Researcher: The target is a DUF1652 domain-containing protein from Pseudomonadaceae.

Target sequence: MNRLTFAKALELMKLHFHPFGFEATLETPTSLLVRVFDLTTGDTLLTVTGIRCSTAPSLDDVERIIRTVESDLEVILEDRIPRAM

Starting minibinder: GIVKIELIRRRGEKFYFFIEDEDGSRFYITVVLRGDDYEKFLNEMPLFPDNLSPEDQRQIYETMKAAILEVLRQ

Modelled complex:
């Protein structure tokens, strides 16, 4: 089976990003909005728009989305260090 | 309201923004401007998942758009 329900794909991504909070919503049938947040406070850390995604993503799609968000999160976390004083 | 909207980095067609409001909340937005996404962004305000006021959403959007257009005109 090469396709997942969107709900299952979201569940896999949420597990991957723990302890960060993770939410994802399809902006269109082909575009994903992702929100990464502090699980304890609920405060949004990062919003990523325009991630290519379908309503029935494959495991490969899930992996690609994870790596995209990880790359963006790395940029964000580097910027936060000098501001967190 | 919003007290800071800062473009912190560009990676190709991705633009990374830091946002701070007057209550001290800080978050980041990544904007991807590839092909059709570029025209969509210029013409439509994107979805904001946070509980931001419509005024704050508009301020962030207009500021990000202006900053991106300035960079792209170089």
């Amino acid at each position: 089976m090469n396709r997942l329900t969107f709900a299952k794909a979201l569940e896999l991504m949420k597990l991957h990003f723990h302890p960060f909070g993770f939410e994802a919503t399809l902006e269109t049938p082909t575009s994903l909005l992702v929100r990464v947040f502090d699980l304890t406070t609920g405060d949004t850390l990062l919003t990523v728009t325009g991630i290519r995604c379908s309503t029935a993503p494959s495991l490969d799609d899930v992996e690609r989305i994870i790596r995209t968000v990880e790359s963006d999160l790395e940029v964000i976390l580097e910027d936060r260090i000098p501001r967190a004083m | 309201g919003i007290v800071k909207i800062e473009l912190i980095r560009r990676r190709g067609e991705k633009f990374y923004f830091f946002i701070e409001d007057e209550d001290g909340s800080r978050f980041y937005i990544t904007v991807v401007l590839r092909g059709d996404d570029y025209e969509k962004f210029l013409n439509e305000m994107p979805l904001f998942p946070d509980n931001l006021s419509p005024e704050d959403q508009r301020q962030i959007y207009e500021t990000m758009k202006a900053a991106i257009l300035e960079v792209l005109r170089q």

Modeller: All structures and binding effects here are computed predictions, not measurements.

Researcher: Binder T30, in strand 3, pairs its backbone with target T47 and T49 and rests against V48 and D72. What happens to binding in the T30V mutant?

Modeller: Predicted binding rises sharply, and this becomes the parent sequence. Valine keeps those contacts, and binder V32 gains a backbone hydrogen bond to target T49. Replacing a hydroxyl with a methyl probably suits the nonpolar surface of target V48.

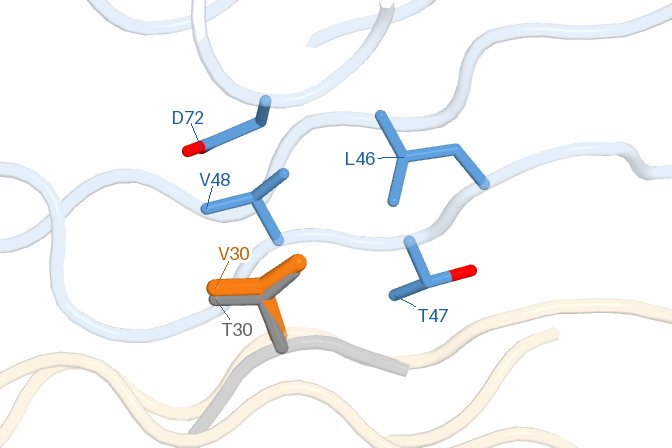
T30V, with the old side chain gray, the new one orange, and target L46, T47, V48 and D72 blue. Dashes in these pictures mark polar contacts in a single prediction; the text follows the consensus of the predictions, so the two can differ.

Researcher: Binder R9, in strand 1, contacts target V75 and salt-bridges E78, while binder F18, in strand 2, lies against target R83. Could R9V with F18L give a tighter hold?

Modeller: No, the predicted hold is much looser. Valine only grazes target V75, leucine finds no stable partner, and binder E6 and R26 lose their bonds to target R83. Either mutation could be responsible.

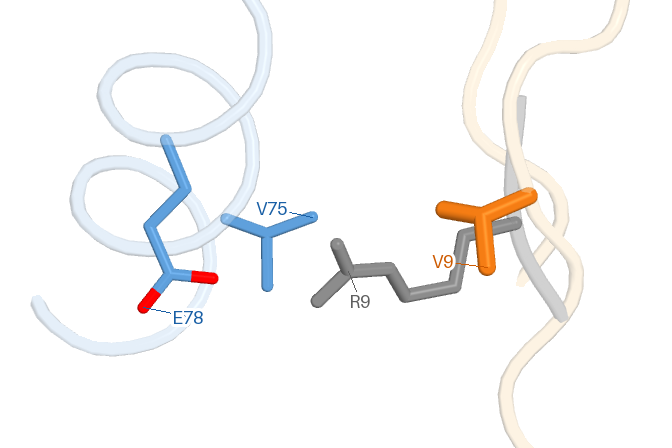
R9V beside target V75 and E78.

Researcher: Say we pair F18L with L47R, changing a binder loop leucine that touches target E27. Gain, loss, or no real change?

Modeller: A large predicted loss. Arginine settles against target L33, while binder L18 leaves target R83 and merely brushes D79. This pair alone cannot assign the blame.

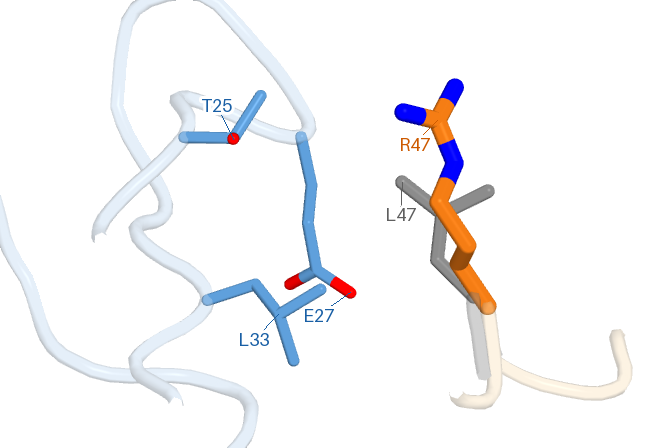
L47R near target T25, E27 and L33.

Researcher: Binder loop residue R34 sits near the similarly charged target R52. Will the target be bound less tightly after F18L with R34N?

Modeller: Yes, much less tightly in the model. Asparagine removes that repulsion, but the hold on target R83 is lost. F18L, common to these weakened pairs, is the likely cause.

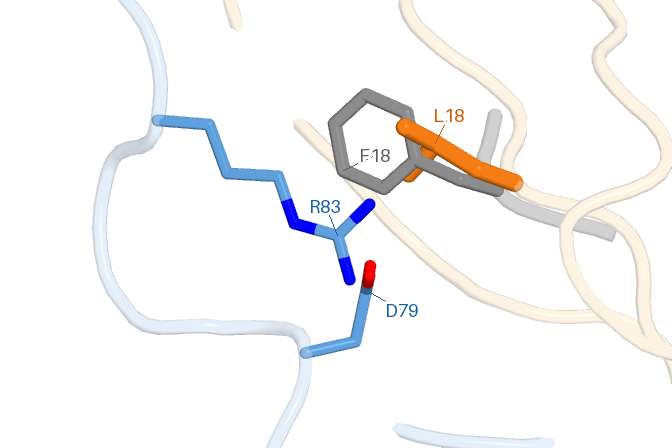
F18L with target D79 and R83.

Researcher: What happens to binding when L47H replaces the binder leucine lying against target E27?

Modeller: It is expected to stay put, so the parent sequence stands. Histidine skims target E27 and L33, suggesting the leucine's packing contributes little.

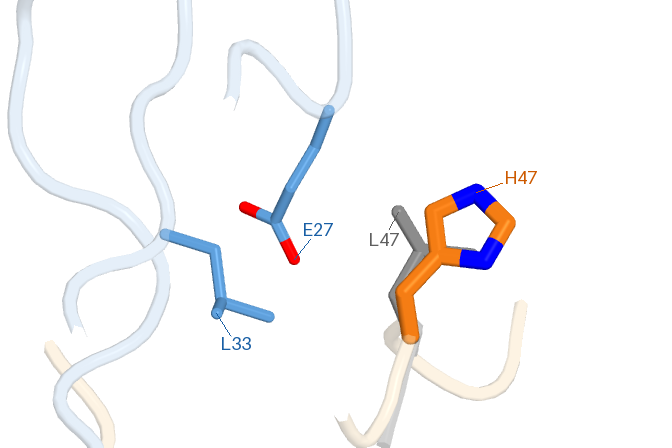
L47H beside target E27 and L33.

Researcher: Could F18H, placing a different ring where the binder meets target R83, tighten the hold?

Modeller: No, the modelled hold is far looser. Histidine hardly reaches target D79, and target R83 loses its bonds to binder E6 and R26. Phenylalanine's larger, nonpolar face may position that arginine for its other partners.

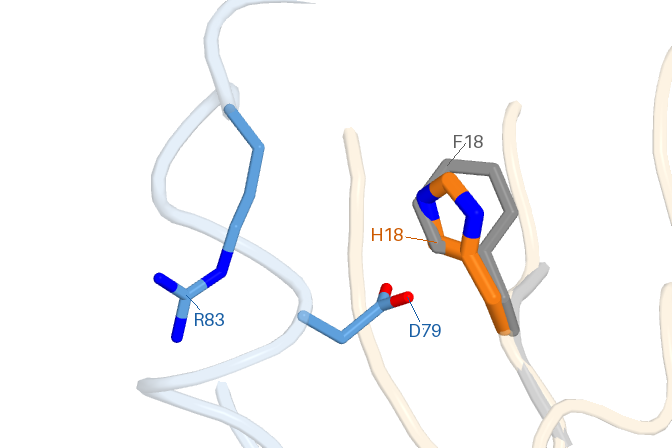
F18H near target D79 and R83.

Researcher: Say L47R alone replaces the binder's contact with target E27. Gain, loss, or neither?

Modeller: No real change is predicted, and it is not kept. Arginine lightly touches target L33. That tolerance further implicates F18L in the earlier pairing.

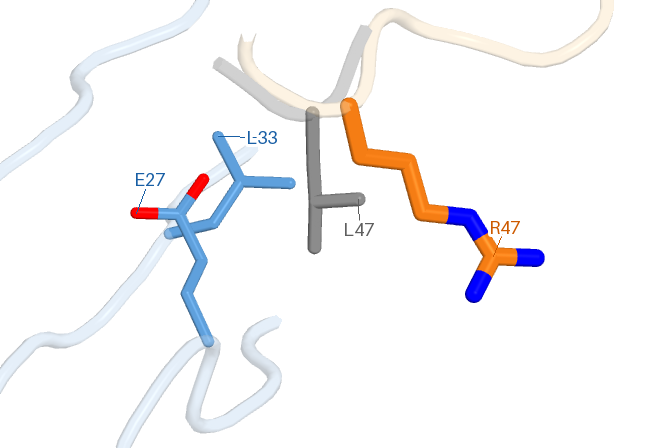
L47R with target E27 and L33.

Researcher: Binder K14, in strand 2, hydrogen-bonds to target T68 and salt-bridges D72, while binder R34 faces target R52. Will binding be weaker after K14R with R34E?

Modeller: No, it is predicted to be stronger, and both join the parent sequence. Arginine keeps the bridge to target D72, and glutamate forms one with target R52. Turning repulsion into attraction plausibly helps, though neither mutation is assessed alone.

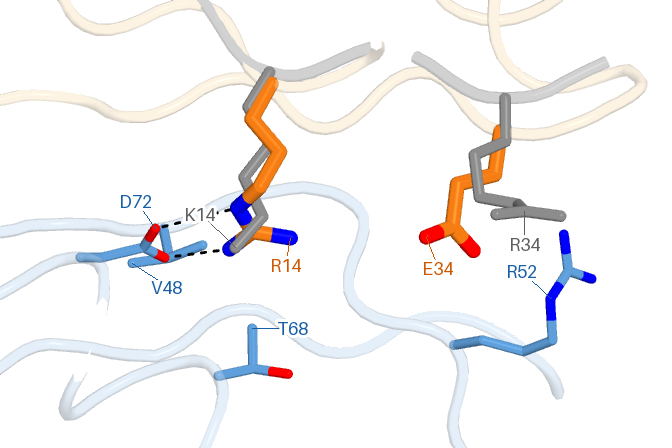
K14R and R34E with target V48, R52, T68 and D72.

Researcher: Binder Y28, in strand 3, pairs its backbone with target L45 and T47, nestles against I76, D79 and R80, and hydrogen-bonds to D79 and the R80 backbone. What happens with Y28V?

Modeller: Computed binding falls steeply. Valine retains the strand pairing and touches target L46 and I76, but is apparently too short to reach D79 and R80 on the helix.

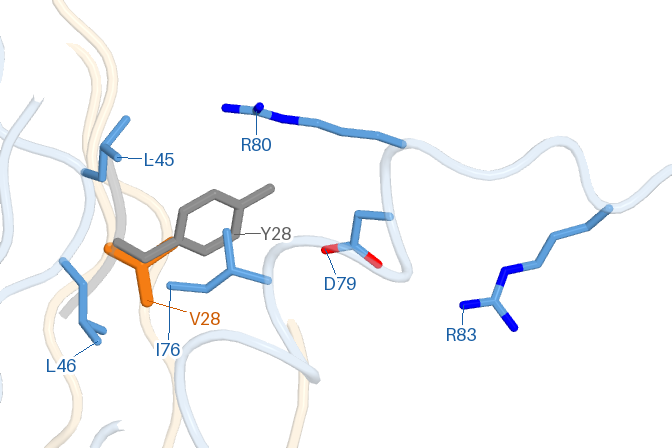
Y28V among target L46, I76, D79 and R80.

Researcher: Could Y28F, removing just the hydroxyl that bonds to that helix, give a tighter hold?

Modeller: No, a much looser one is predicted. The ring still meets target I76 and R80, but the side-chain hydrogen bonds vanish. Aromatic bulk alone seems insufficient here.

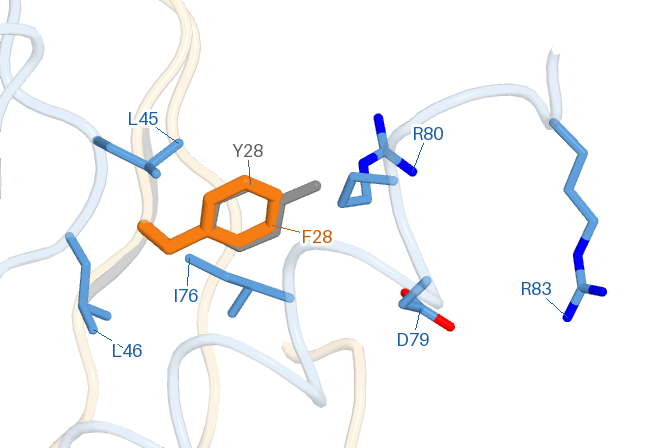
Y28F among target I76, D79, R80 and R83.

Researcher: Binder D37, in helix 1, only grazes target G50 and R52. Say we introduce D37L. Gain, loss, or no real change?

Modeller: No real change in the prediction, so aspartate stays. Leucine rests on target G50, while binder V32 loses its backbone bond to target T49, perhaps offsetting any benefit.

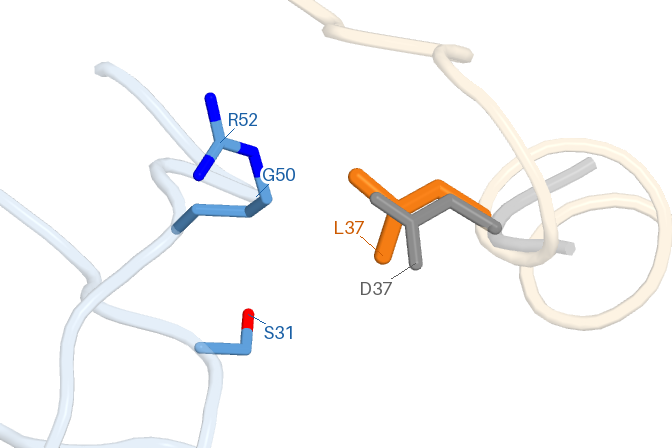
D37L near target S31, G50 and R52.

Researcher: Binder loop residue P49 sits against target R35 and T47. Will the target be bound less tightly after P49N?

Modeller: No, about equally tightly in the model, and the parent sequence is unchanged. Asparagine makes no lasting contact, while binder K40 reaches target T28. The proline's packing appears dispensable.

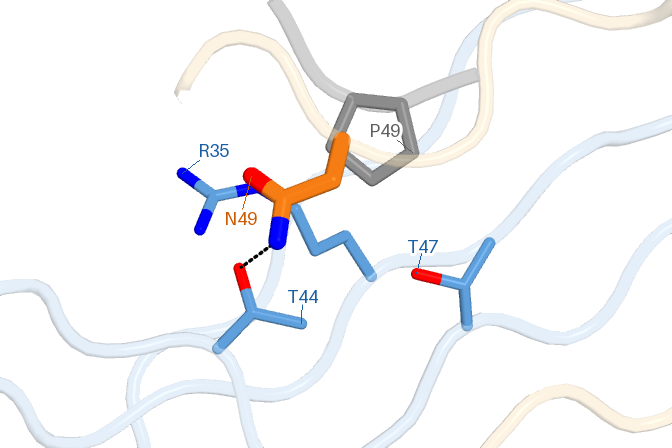
P49N with target R35, T44 and T47.

Researcher: Binder R11, in strand 1, hydrogen-bonds to target S71 and leans on V75, and binder loop residue P46 brushes target E27. What happens with R11N plus P46N?

Modeller: Predicted binding goes down. Both asparagines make only glancing contacts, and the binder loop loses packing against target E27 and T47. Losing arginine's reach or proline's rigidity could explain it.

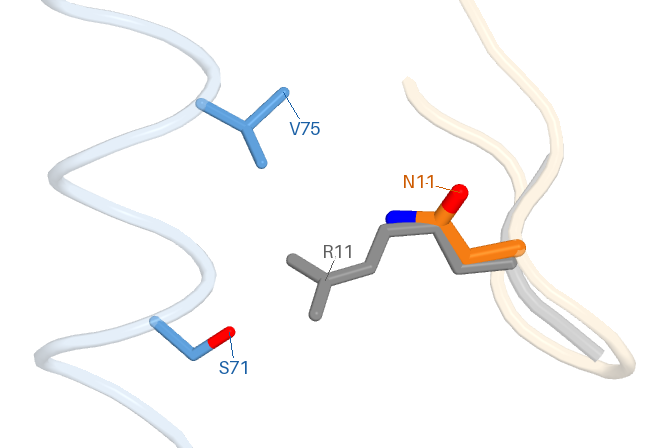
R11N beside target S71 and V75.

Researcher: Binder F18 still lies against target R83. Could F18H tighten the hold now that the parent sequence carries K14R and R34E?

Modeller: No, it is again predicted to be far looser. Histidine has no stable contact, and the bonds around target R83 disappear, supporting an organizing role for phenylalanine.

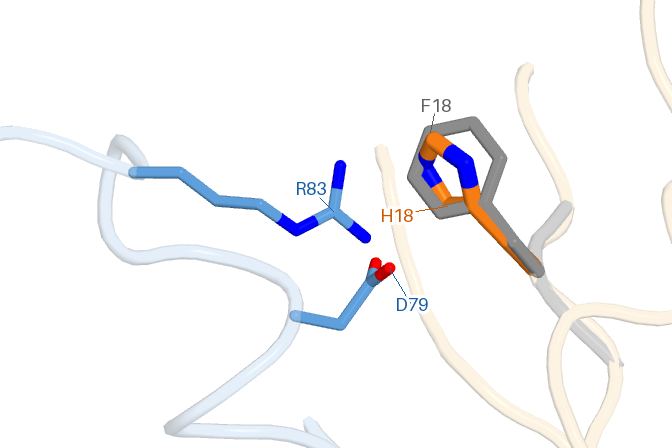
F18H with target D79 and R83.

Researcher: Binder Y16, in strand 2, hydrogen-bonds to target D72 and lies over D72 and V75. Say we make Y16L. Gain, loss, or neither?

Modeller: A large computed loss. Leucine touches target V75 and I76 but cannot bond to D72, so this spot probably needs tyrosine's combination of ring and polar tip.

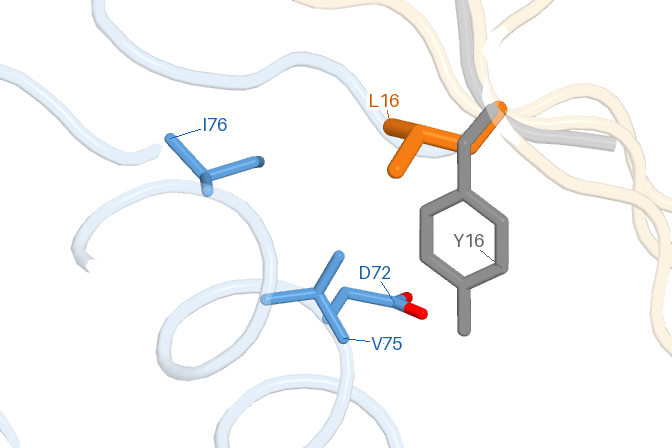
Y16L against target D72, V75 and I76.

Researcher: Will binding weaken after R11I replaces the binder arginine contacting target S71 and V75?

Modeller: No, predicted binding is similar, and the mutation is not kept. Isoleucine just skims target V75, so the S71 bond seems optional. The earlier pair's loss may reflect P46N or asparagine specifically at binder position 11.

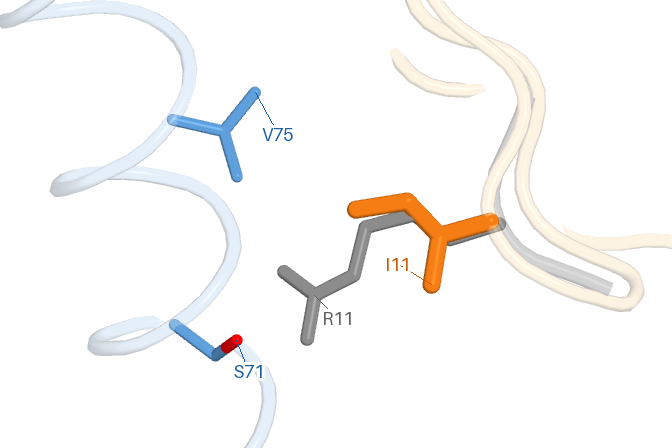
R11I beside target S71 and V75.

Researcher: What happens with D37Y, where the binder's aspartate scarcely meets target G50 and R52?

Modeller: Binding is expected to go up, and the mutation enters the parent sequence. Tyrosine covers target S31, T49 and G50 and hydrogen-bonds to E27 and T49. Its reach and hydroxyl probably supply what leucine could not.

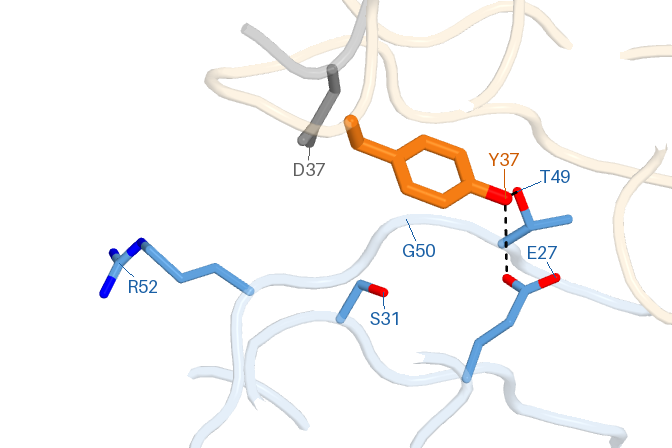
D37Y among target E27, S31, T49 and G50.

Researcher: Binder Y28 engages target I76, D79 and R80, and binder V30 contacts target L46, V48 and D72. Could Y28K with V30T give a tighter hold?

Modeller: No, the modelled hold is far looser. Backbone pairing survives, but lysine gives up target D79 and R80, and threonine gives up L46. Earlier single mutants at these positions suggest both contribute.

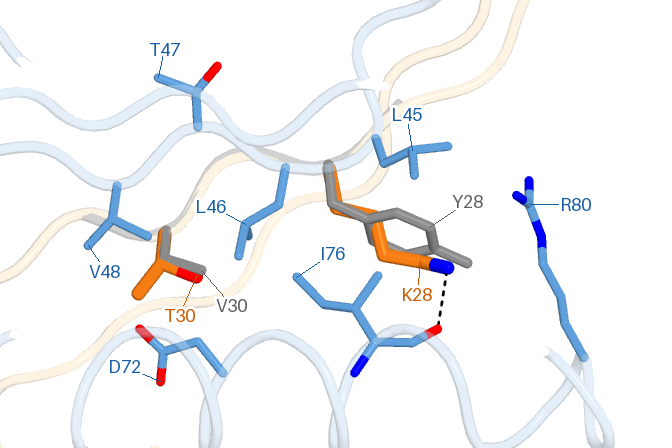
Y28K and V30T with target L46, V48, D72, I76 and R80.

Researcher: Which design comes out best overall?

Modeller: The one carrying K14R, T30V, R34E and D37Y, predicted to bind far better than the start.

Its sequence: GIVKIELIRRRGERFYFFIEDEDGSRFYIVVVLEGDYYEKFLNEMPLFPDNLSPEDQRQIYETMKAAILEVLRQ

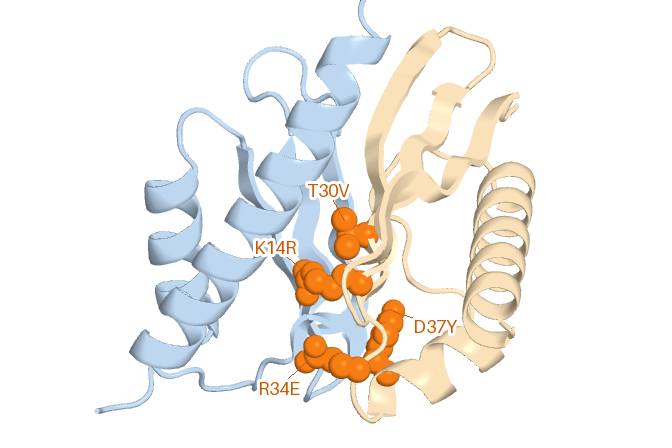
The whole final complex, with the target pale blue, the binder pale orange, and side chains that differ from the start as orange spheres.

Researcher: What does this target want from a binder?

Modeller: The predictions favor a strand paired with target L45, T47 and T49, carrying nonpolar valine rather than threonine at binder position 30. Against the target's helix they favor specific binder aromatics: Y16 bonding to target D72, Y28 bonding to target D79, and F18 supporting target R83. A tyrosine at binder position 37 extends the interface to target E27. Binder R14 and E34, opposite target D72 and R52, are favored as a pair.

Binder positions 11, 47 and 49 tolerate the single mutations examined. What the predictions disfavor most is replacing the helix-facing aromatics, even with something as similar as histidine for F18 or phenylalanine for Y28.